The target is a thioredoxin family protein from an uncultured Sneathia species: MKKVLLIALLNMLAFSQVTYCKIIEYNKGNDTVELYKTLTQNKKIIVEFYSPTCEPCKRMSVTLNEIQDKIKYDIIKINYRKYNNISELYDINSVPRIIVFENGKPTKQIRGAWDNKYLIENLK

The starting binder is a nanobody, numbered sequentially along its chain: QVQLVESGGGVVQTGDSLMLSCTVSGHTLRYLSIGWFRQTPRKQREFVAAIIGFDDSTIYGNSVKGRFTVSRDNAKNMVYLRMNSLKPEDTAVYFCAVVVQTFSDTPRPSQVLYWGQGTQVTVSS

This is the structural model for those sequences.
């Protein structure tokens, strides 16, 4: 996420130092090396494992979009069945699953779907 | 793209010390977590020791704790395994590996992104 949005000095949607959480669908292939590079190059980043056919995952997706402006770390969403090598690496056997990474190290996880207040409090 | 090359294996006597080296290329070593695994014939690879990226914390398998020390030199892109008080049961091919961190205390072979080719250590009775 860019730290300064001053290029468009008429930026009606962003103040000069405002940072926004990005929610990014993972699409860099089943080779875990690219995810590992992302995880180790970010001081703190959030990964959410999901399945498109999982109803709690759909609710979580809506919740994450609603609170996006209250979370200051990027969120990577990973289809856990499509990227089974990654899912096995992190022992993902149920979804939705959130893992918070700090310099590539998992420091926190959230199992299951939760509401806005819970996610804001636990992902800040 | 990351490559790992082990060196320093050989034949030693019970009670001897030996130091293995692992040269890491293709990525900045500081960010990588590096593990040592070993394998005897007909057995699965066993975790030996690891040094964790960024904070240099170390993890040891129960059979080697107190005898083996893992360390690294980020400027030289080298990871070391110093093995003291060697026993015949330490005889194995030793592999350097890039591991990902999970919530598990002990890295498993399934957590390995890249393996080295291995170096043989033989401890004679």
């Amino acid at each position: 996420m860019k730290k300064v949005l001053l290029i468009a000095l008429l930026n009606m949607l962003a103040f000069s130092q405002v940072t926004y959480c990005k929610i990014i669908e993972y699409n860099k292939g089943n080779d875990t090396v690219e995810l590992y590079k992302t995880l180790t190059q970010n001081k703190k980043i959030i990964v959410e494992f999901y399945s498109p056919t999982c109803e709690p995952c759909k609710r979580m997706s809506v919740t994450l979009n609603e609170i996006q402006d209250k979370i200051k770390y990027d969120i990577i969403k990973i289809n856990y069945r499509k990227y089974n090598n990654i899912s096995e690496l992190y022992d993902i056997n149920s979804v939705p699953r959130i893992i918070v990474f700090e310099n590539g190290k998992p420091t926190k996880q959230i199992r299951g779907a939760w509401d806005n207040k819970y996610l804001i409090e636990n992902l800040k | 793209q990351v490559q790992l090359v082990e060196s320093g294996g050989g034949v030693v006597q019970t009670g001897d010390s030996l130091m293995l080296s692992c040269t890491v290329s293709g990525h900045t070593l500081r960010y990588l977590s590096i593990g040592w695994f070993r394998q005897t014939p007909r057995k699965q690879r066993e975790f030996v020791a690891a040094i964790i990226g960024f904070d240099d914390s170390t993890i040891y398998g129960n059979s080697v704790k107190g005898r083996f020390t893992v360390s690294r030199d980020n400027a030289k892109n080298m990871v070391y395994l110093r093995m003291n008080s060697l026993k015949p049961e330490d005889t194995a091919v030793y592999f350097c590996a890039v591991v990902v961190q999970t919530f598990s205390d002990t890295p498993r072979p399934s957590q390995v992104l890249y393996w080295g080719q291995g170096t043989q250590v033989t401890v004679s009775s």

Every structure and effect described here comes from computational prediction, and none has been confirmed by experiment.

## Positions 99, 101 and 113

Should I expect V99I, Q101Y and L113S, all in the binder's CDR3, to boost binding?

No, a steep decline is predicted, and the variant cannot be placed reliably on the target. In the starting design, V99 grazes the target's Y36, L113 rests against that ring, and Q101 lies along the target's K105. Serine may be too small and polar to replace leucine, but the three effects cannot be separated.

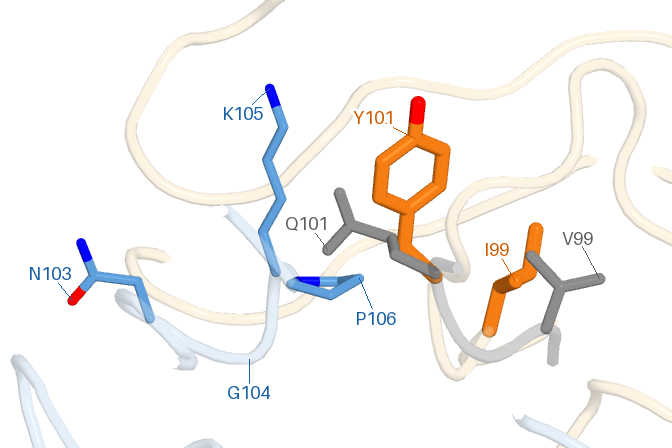
Q101Y and V99I near the target's N103 to P106, with old side chains in gray, new ones in orange and target residues in blue. In every panel, a dashed line is a polar contact in that particular model; the discussion ignores those that don't recur across predictions.

## Position 103

Would the binder bind better or worse after F103W in CDR3?

Worse, the prediction says. Both rings touch the target's I99 and its P106 to Q109 strand, so the contacts do not explain the decline. The bulkier tryptophan may fit less comfortably.

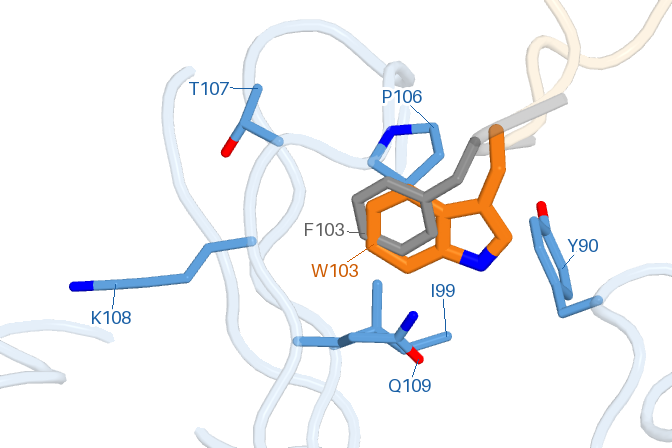
F103W beside the target's Y90, I99 and P106 to Q109.

## Positions 54, 102 and 113

Does the variant with F54L, T102K and L113K represent an improvement in binding?

No, it is a large predicted regression, with no dependable pose. The original residues touch the target's N103, Y90 and Y36, respectively. Two charged lysines may sit poorly where neutral side chains meet those tyrosines.

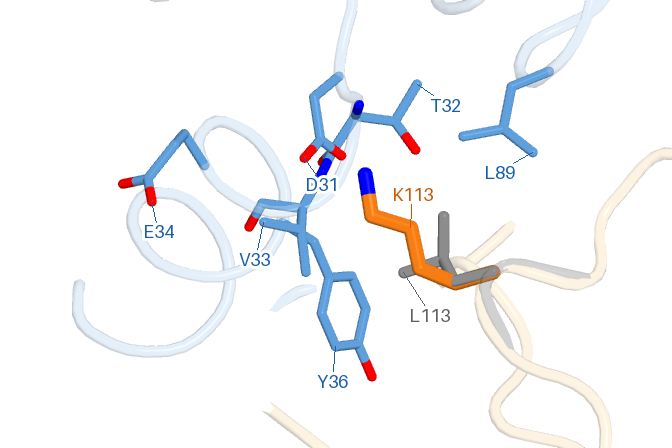
L113K, laid onto the earlier design's pose, near the target's T32, V33, Y36 and L89.

## Positions 100, 104 and 113

Should I expect V100P, S104R and L113E in CDR3 to boost binding?

No, expect a sharp decline, with the binder's placement left uncertain. V100 normally nestles against the target's Y36 and L89, while S104 has no stable partner. Proline could distort the loop, and glutamate brings charge to L113's hydrophobic contact with Y36.

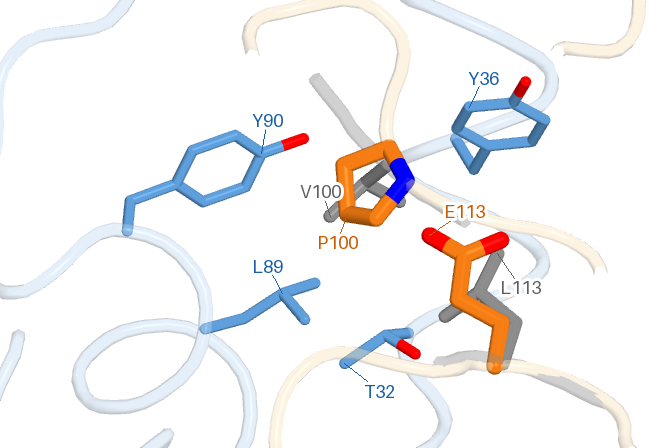
L113E and V100P, laid onto the earlier design's pose, near the target's T32, Y36, L89 and Y90.

## Position 114

Would the binder bind better or worse after Y114I in CDR3?

Neither, predicted binding is similar. Tyrosine leans on the target's V33 and isoleucine loses that contact, which suggests it contributes little. The starting design remains the best so far.

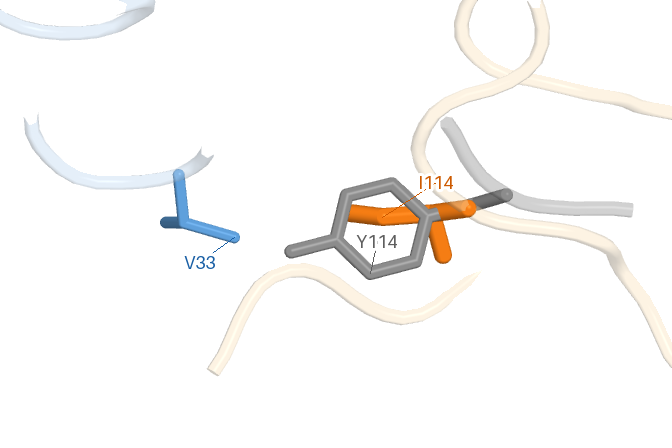
Y114I near the target's V33.

## Positions 33 and 54

Does the variant with S33G in CDR1 and F54L in CDR2 improve binding?

No, a regression is predicted. Where serine only brushes the target's Y36, glycine hydrogen-bonds to it through its backbone. However, L54 loses phenylalanine's contact with the target's N103, and the binder's T102 slips off the target's Y90. The lost packing may outweigh the new bond.

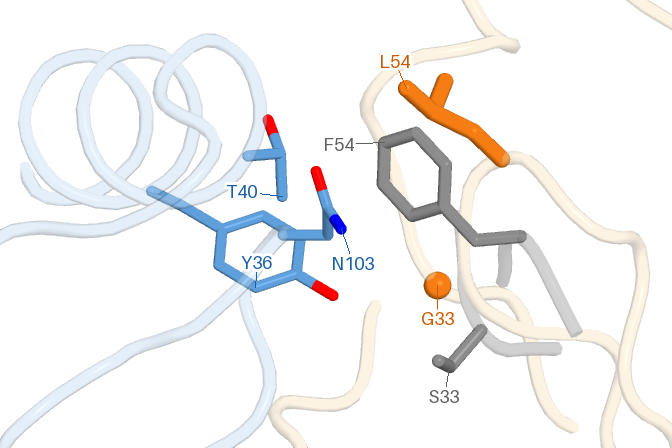
S33G and F54L with the target's Y36, T40 and N103.

## Position 27

Should I expect H27E in CDR1 to boost binding?

No, expect essentially no change. Glutamate keeps histidine's contact with the target's K37 and adds a salt bridge to it. Exposed charge pairs often gain little because they compete with water, which may apply here. The mutation is not kept.

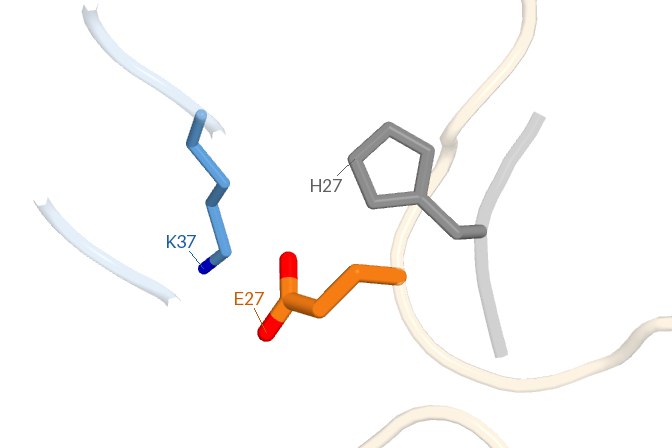
H27E beside the target's K37.

## Positions 31, 53 and 111

Would the binder bind better or worse after Y31I, G53N and Q111N, one in each CDR?

Better, by prediction, and this becomes the best design so far. I31 settles against the target's T40, which tyrosine only skims. N53 hydrogen-bonds to the backbone of the target's N103, where glycine has no steady contact. N111 bonds to the target's D91 and L89 backbone, whereas the longer glutamine just grazes L89.

The binder's V98, Q101 and T102 also gain contacts, with the target's Y36, P106 and D91 respectively. Short amides seem to suit these polar groups, though no single mutation can take the credit.

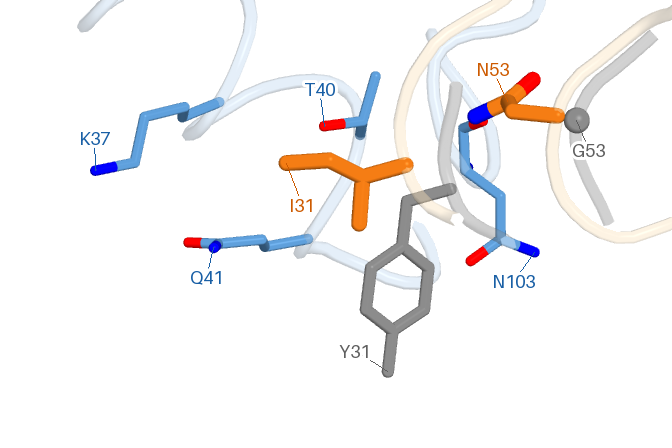
Y31I and G53N with the target's K37, T40, Q41 and N103.

## Positions 30 and 114

Does the variant with R30S in CDR1 and Y114I in CDR3 represent an improvement in binding?

Yes, a predicted improvement, and both mutations carry forward. The contacts do not explain it: neither residue at position 30 steadily touches the target, and I114 has less contact with the target's V33 than tyrosine does. Y114I alone is neutral in the starting design, but the different background prevents crediting R30S.

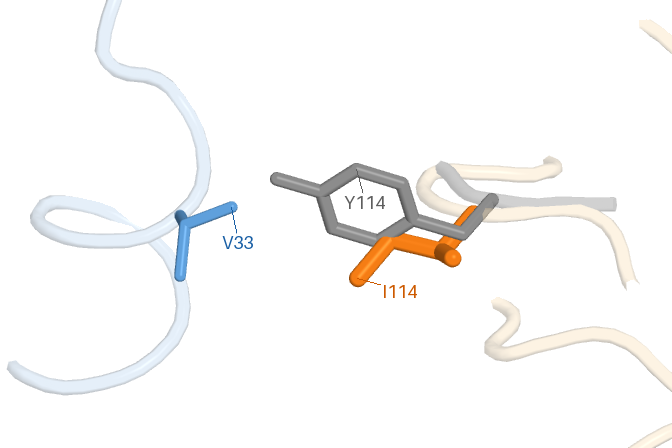
Y114I beside the target's V33.

## Position 27 again

Should I expect H27E to boost binding in the best design so far?

Yes, a boost is predicted, and the mutation is kept. Glutamate again adds a salt bridge to the target's K37. This time the backbones of the binder's I31 and V99 also gain hydrogen bonds, to the target's T40 and Y36. The intervening mutations may let the charge pair seat the loops more closely, so a neutral mutation can be worth retesting.

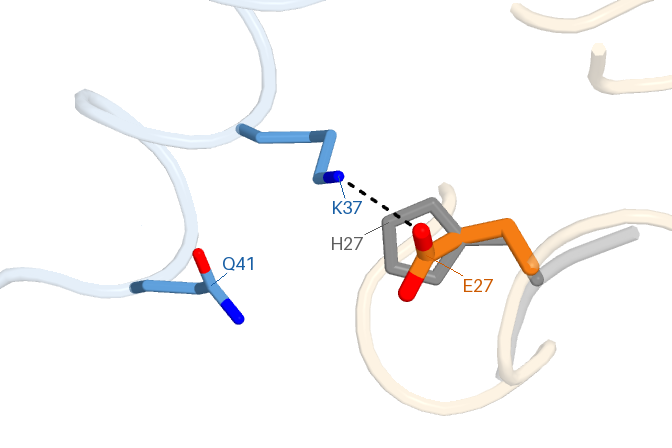
H27E with the target's K37 and Q41.

## Position 112

Would the binder bind better or worse after V112W in CDR3?

Much worse, according to the prediction. Valine lightly touches the target's L89, while tryptophan finds no steady partner. The binder's I114 gains contact with the target's V33, but T102 loses its hold on the target's D91 and N53 its bond to the target's N103. The large ring probably shifts the loops.

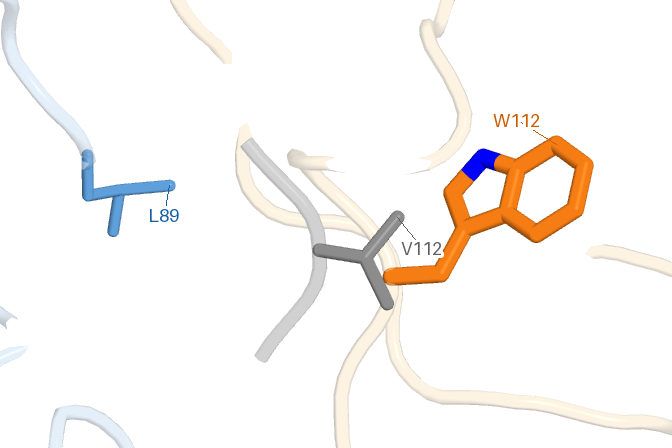
V112W near the target's L89.

## Positions 27, 32 and 100

Does the variant with E27Y, L32E and V100M improve binding?

No, a major regression is predicted, and no credible pose emerges. Tyrosine cannot keep the salt bridge to the target's K37, and glutamate replaces a leucine resting on the target's Y36. Methionine may also crowd valine's place among the target's Y36, L89 and Y90. Any of these could be responsible.

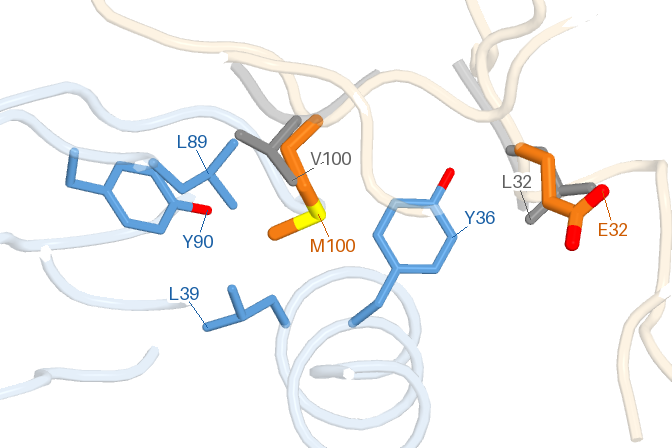
V100M and L32E with the target's Y36, L39, L89 and Y90.

## Positions 27, 101 and 113

Should I expect E27D, Q101A and L113T to boost binding?

No, expect a large decline. D27 keeps the salt bridge to the target's K37, and A101 still touches the target's K105. But where L113 spans the target's T32, V33 and Y36, threonine reaches only T32. The binder's I114 picks up V33, while N53 loses its bond to the target's N103 and T102 its packing against the target's D91. Losing leucine's reach is a plausible cause, though it is not isolated.

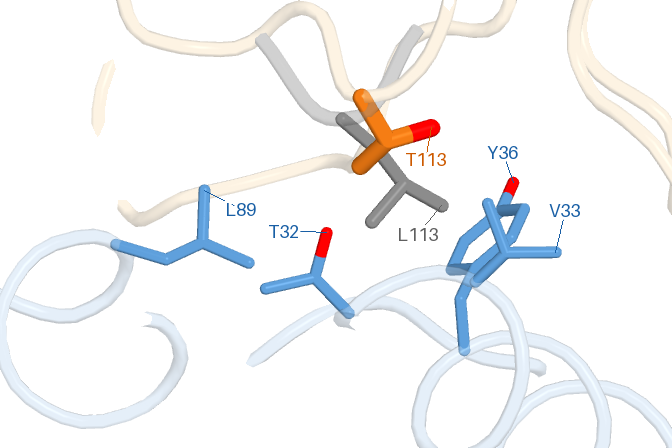
L113T with the target's T32, V33, Y36 and L89.

## Positions 101, 103 and 111

Would the binder bind better or worse after Q101D, F103L and N111Q in CDR3?

Far worse, the model suggests, and it finds no trustworthy pose. The mutations alter the contact with the target's K105, remove the ring lying along its P106 to Q109 strand, and lengthen the amide bonded to its L89 and D91. Any attraction between aspartate and K105 apparently cannot compensate.

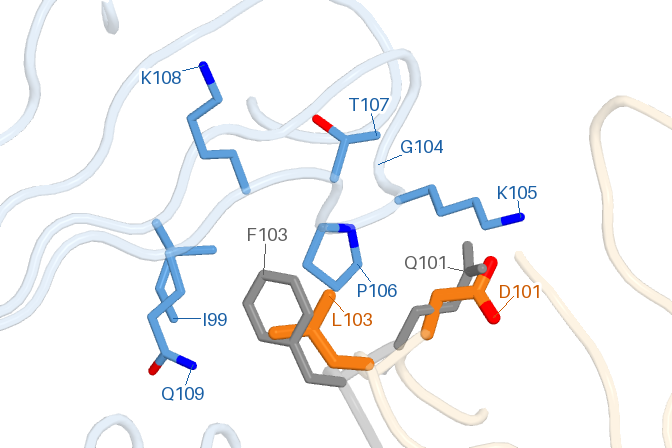
F103L and Q101D with the target's I99 and G104 to Q109.

## Positions 102, 103 and 113

Does the variant with T102F, F103L and L113V in CDR3 represent an improvement in binding?

No, it is a severe predicted regression. F102 leaves threonine's partners, the target's Y90 and D91, and takes over part of F103's site at the target's I99, P106 and Q109. L103 retains only the target's T107, and V113 trades the target's T32 for L89.

New contacts appear, including a salt bridge from the binder's D55 to the target's K105, but E27 loses its salt bridge and I31 its hold on the target's T40 and Q41. The binder seems to shift at CDR1's expense.

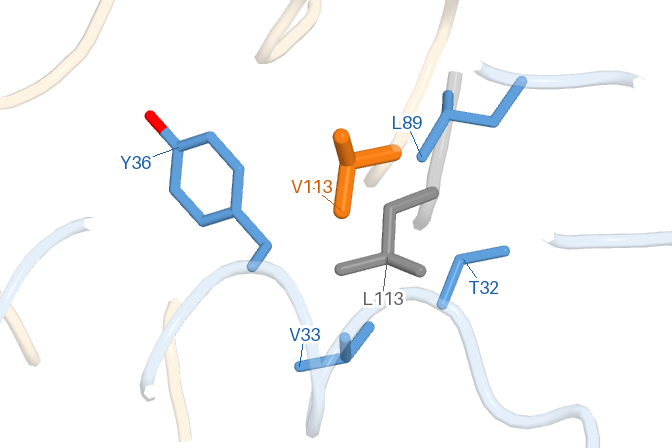
L113V with the target's T32, V33, Y36 and L89.

## Positions 27 and 111

Should I expect E27H and N111Q, which restore two starting residues, to boost binding?

No, expect a steep decline. Histidine still touches the target's K37 but without a salt bridge. Glutamine rests on the target's L89 but loses asparagine's hydrogen bonds to L89 and D91. The binder's I31 also lets go of the target's T40 and Q41, and T102 loses its bond to D91. These polar contacts appear to support one another.

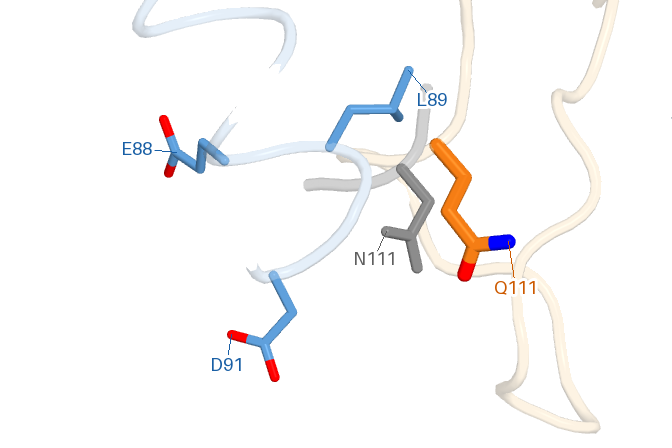
N111Q with the target's E88, L89 and D91.

## What the predictions favor

The best design overall carries H27E, R30S, Y31I, G53N, Q111N and Y114I. It has a confidently modelled interface and is predicted to bind far better than the start: QVQLVESGGGVVQTGDSLMLSCTVSGETLSILSIGWFRQTPRKQREFVAAIINFDDSTIYGNSVKGRFTVSRDNAKNMVYLRMNSLKPEDTAVYFCAVVVQTFSDTPRPSNVLIWGQGTQVTVSS

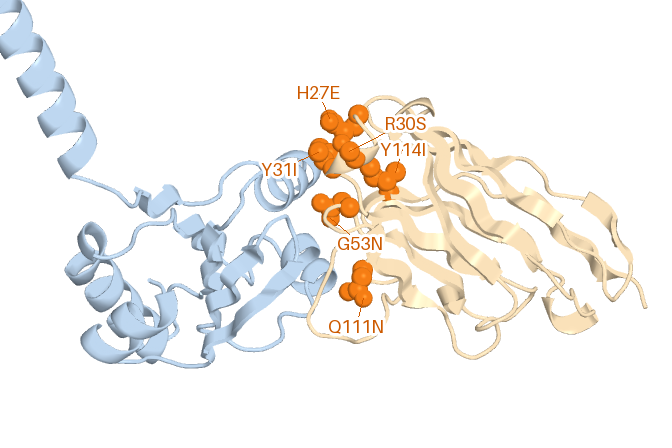
The final complex, with the target in pale blue, the binder in pale orange and the side chains that differ from the start as orange spheres.

The predictions favor hydrophobic side chains around the target's Y36, supplied by the binder's L32, V98, V100 and L113. Along the target's I99 and P106 to Q109, they favor phenylalanine at binder position 103, where tryptophan does worse.

Polar partners surround this core. The binder's E27 pairs with the target's K37, with I31 alongside at the target's T40 and Q41. The binder's N53 and F54 meet the target's N103. The target's D91 takes hydrogen bonds from the binder's T102 and N111 and a salt bridge from its R108.

The predictions argue against tryptophan at binder positions 103 and 112. More tentatively, since these mutations come only in combinations, they disfavor charged or smaller residues at 113, replacing V100 or F54, leucine at 103 and glutamine at 111.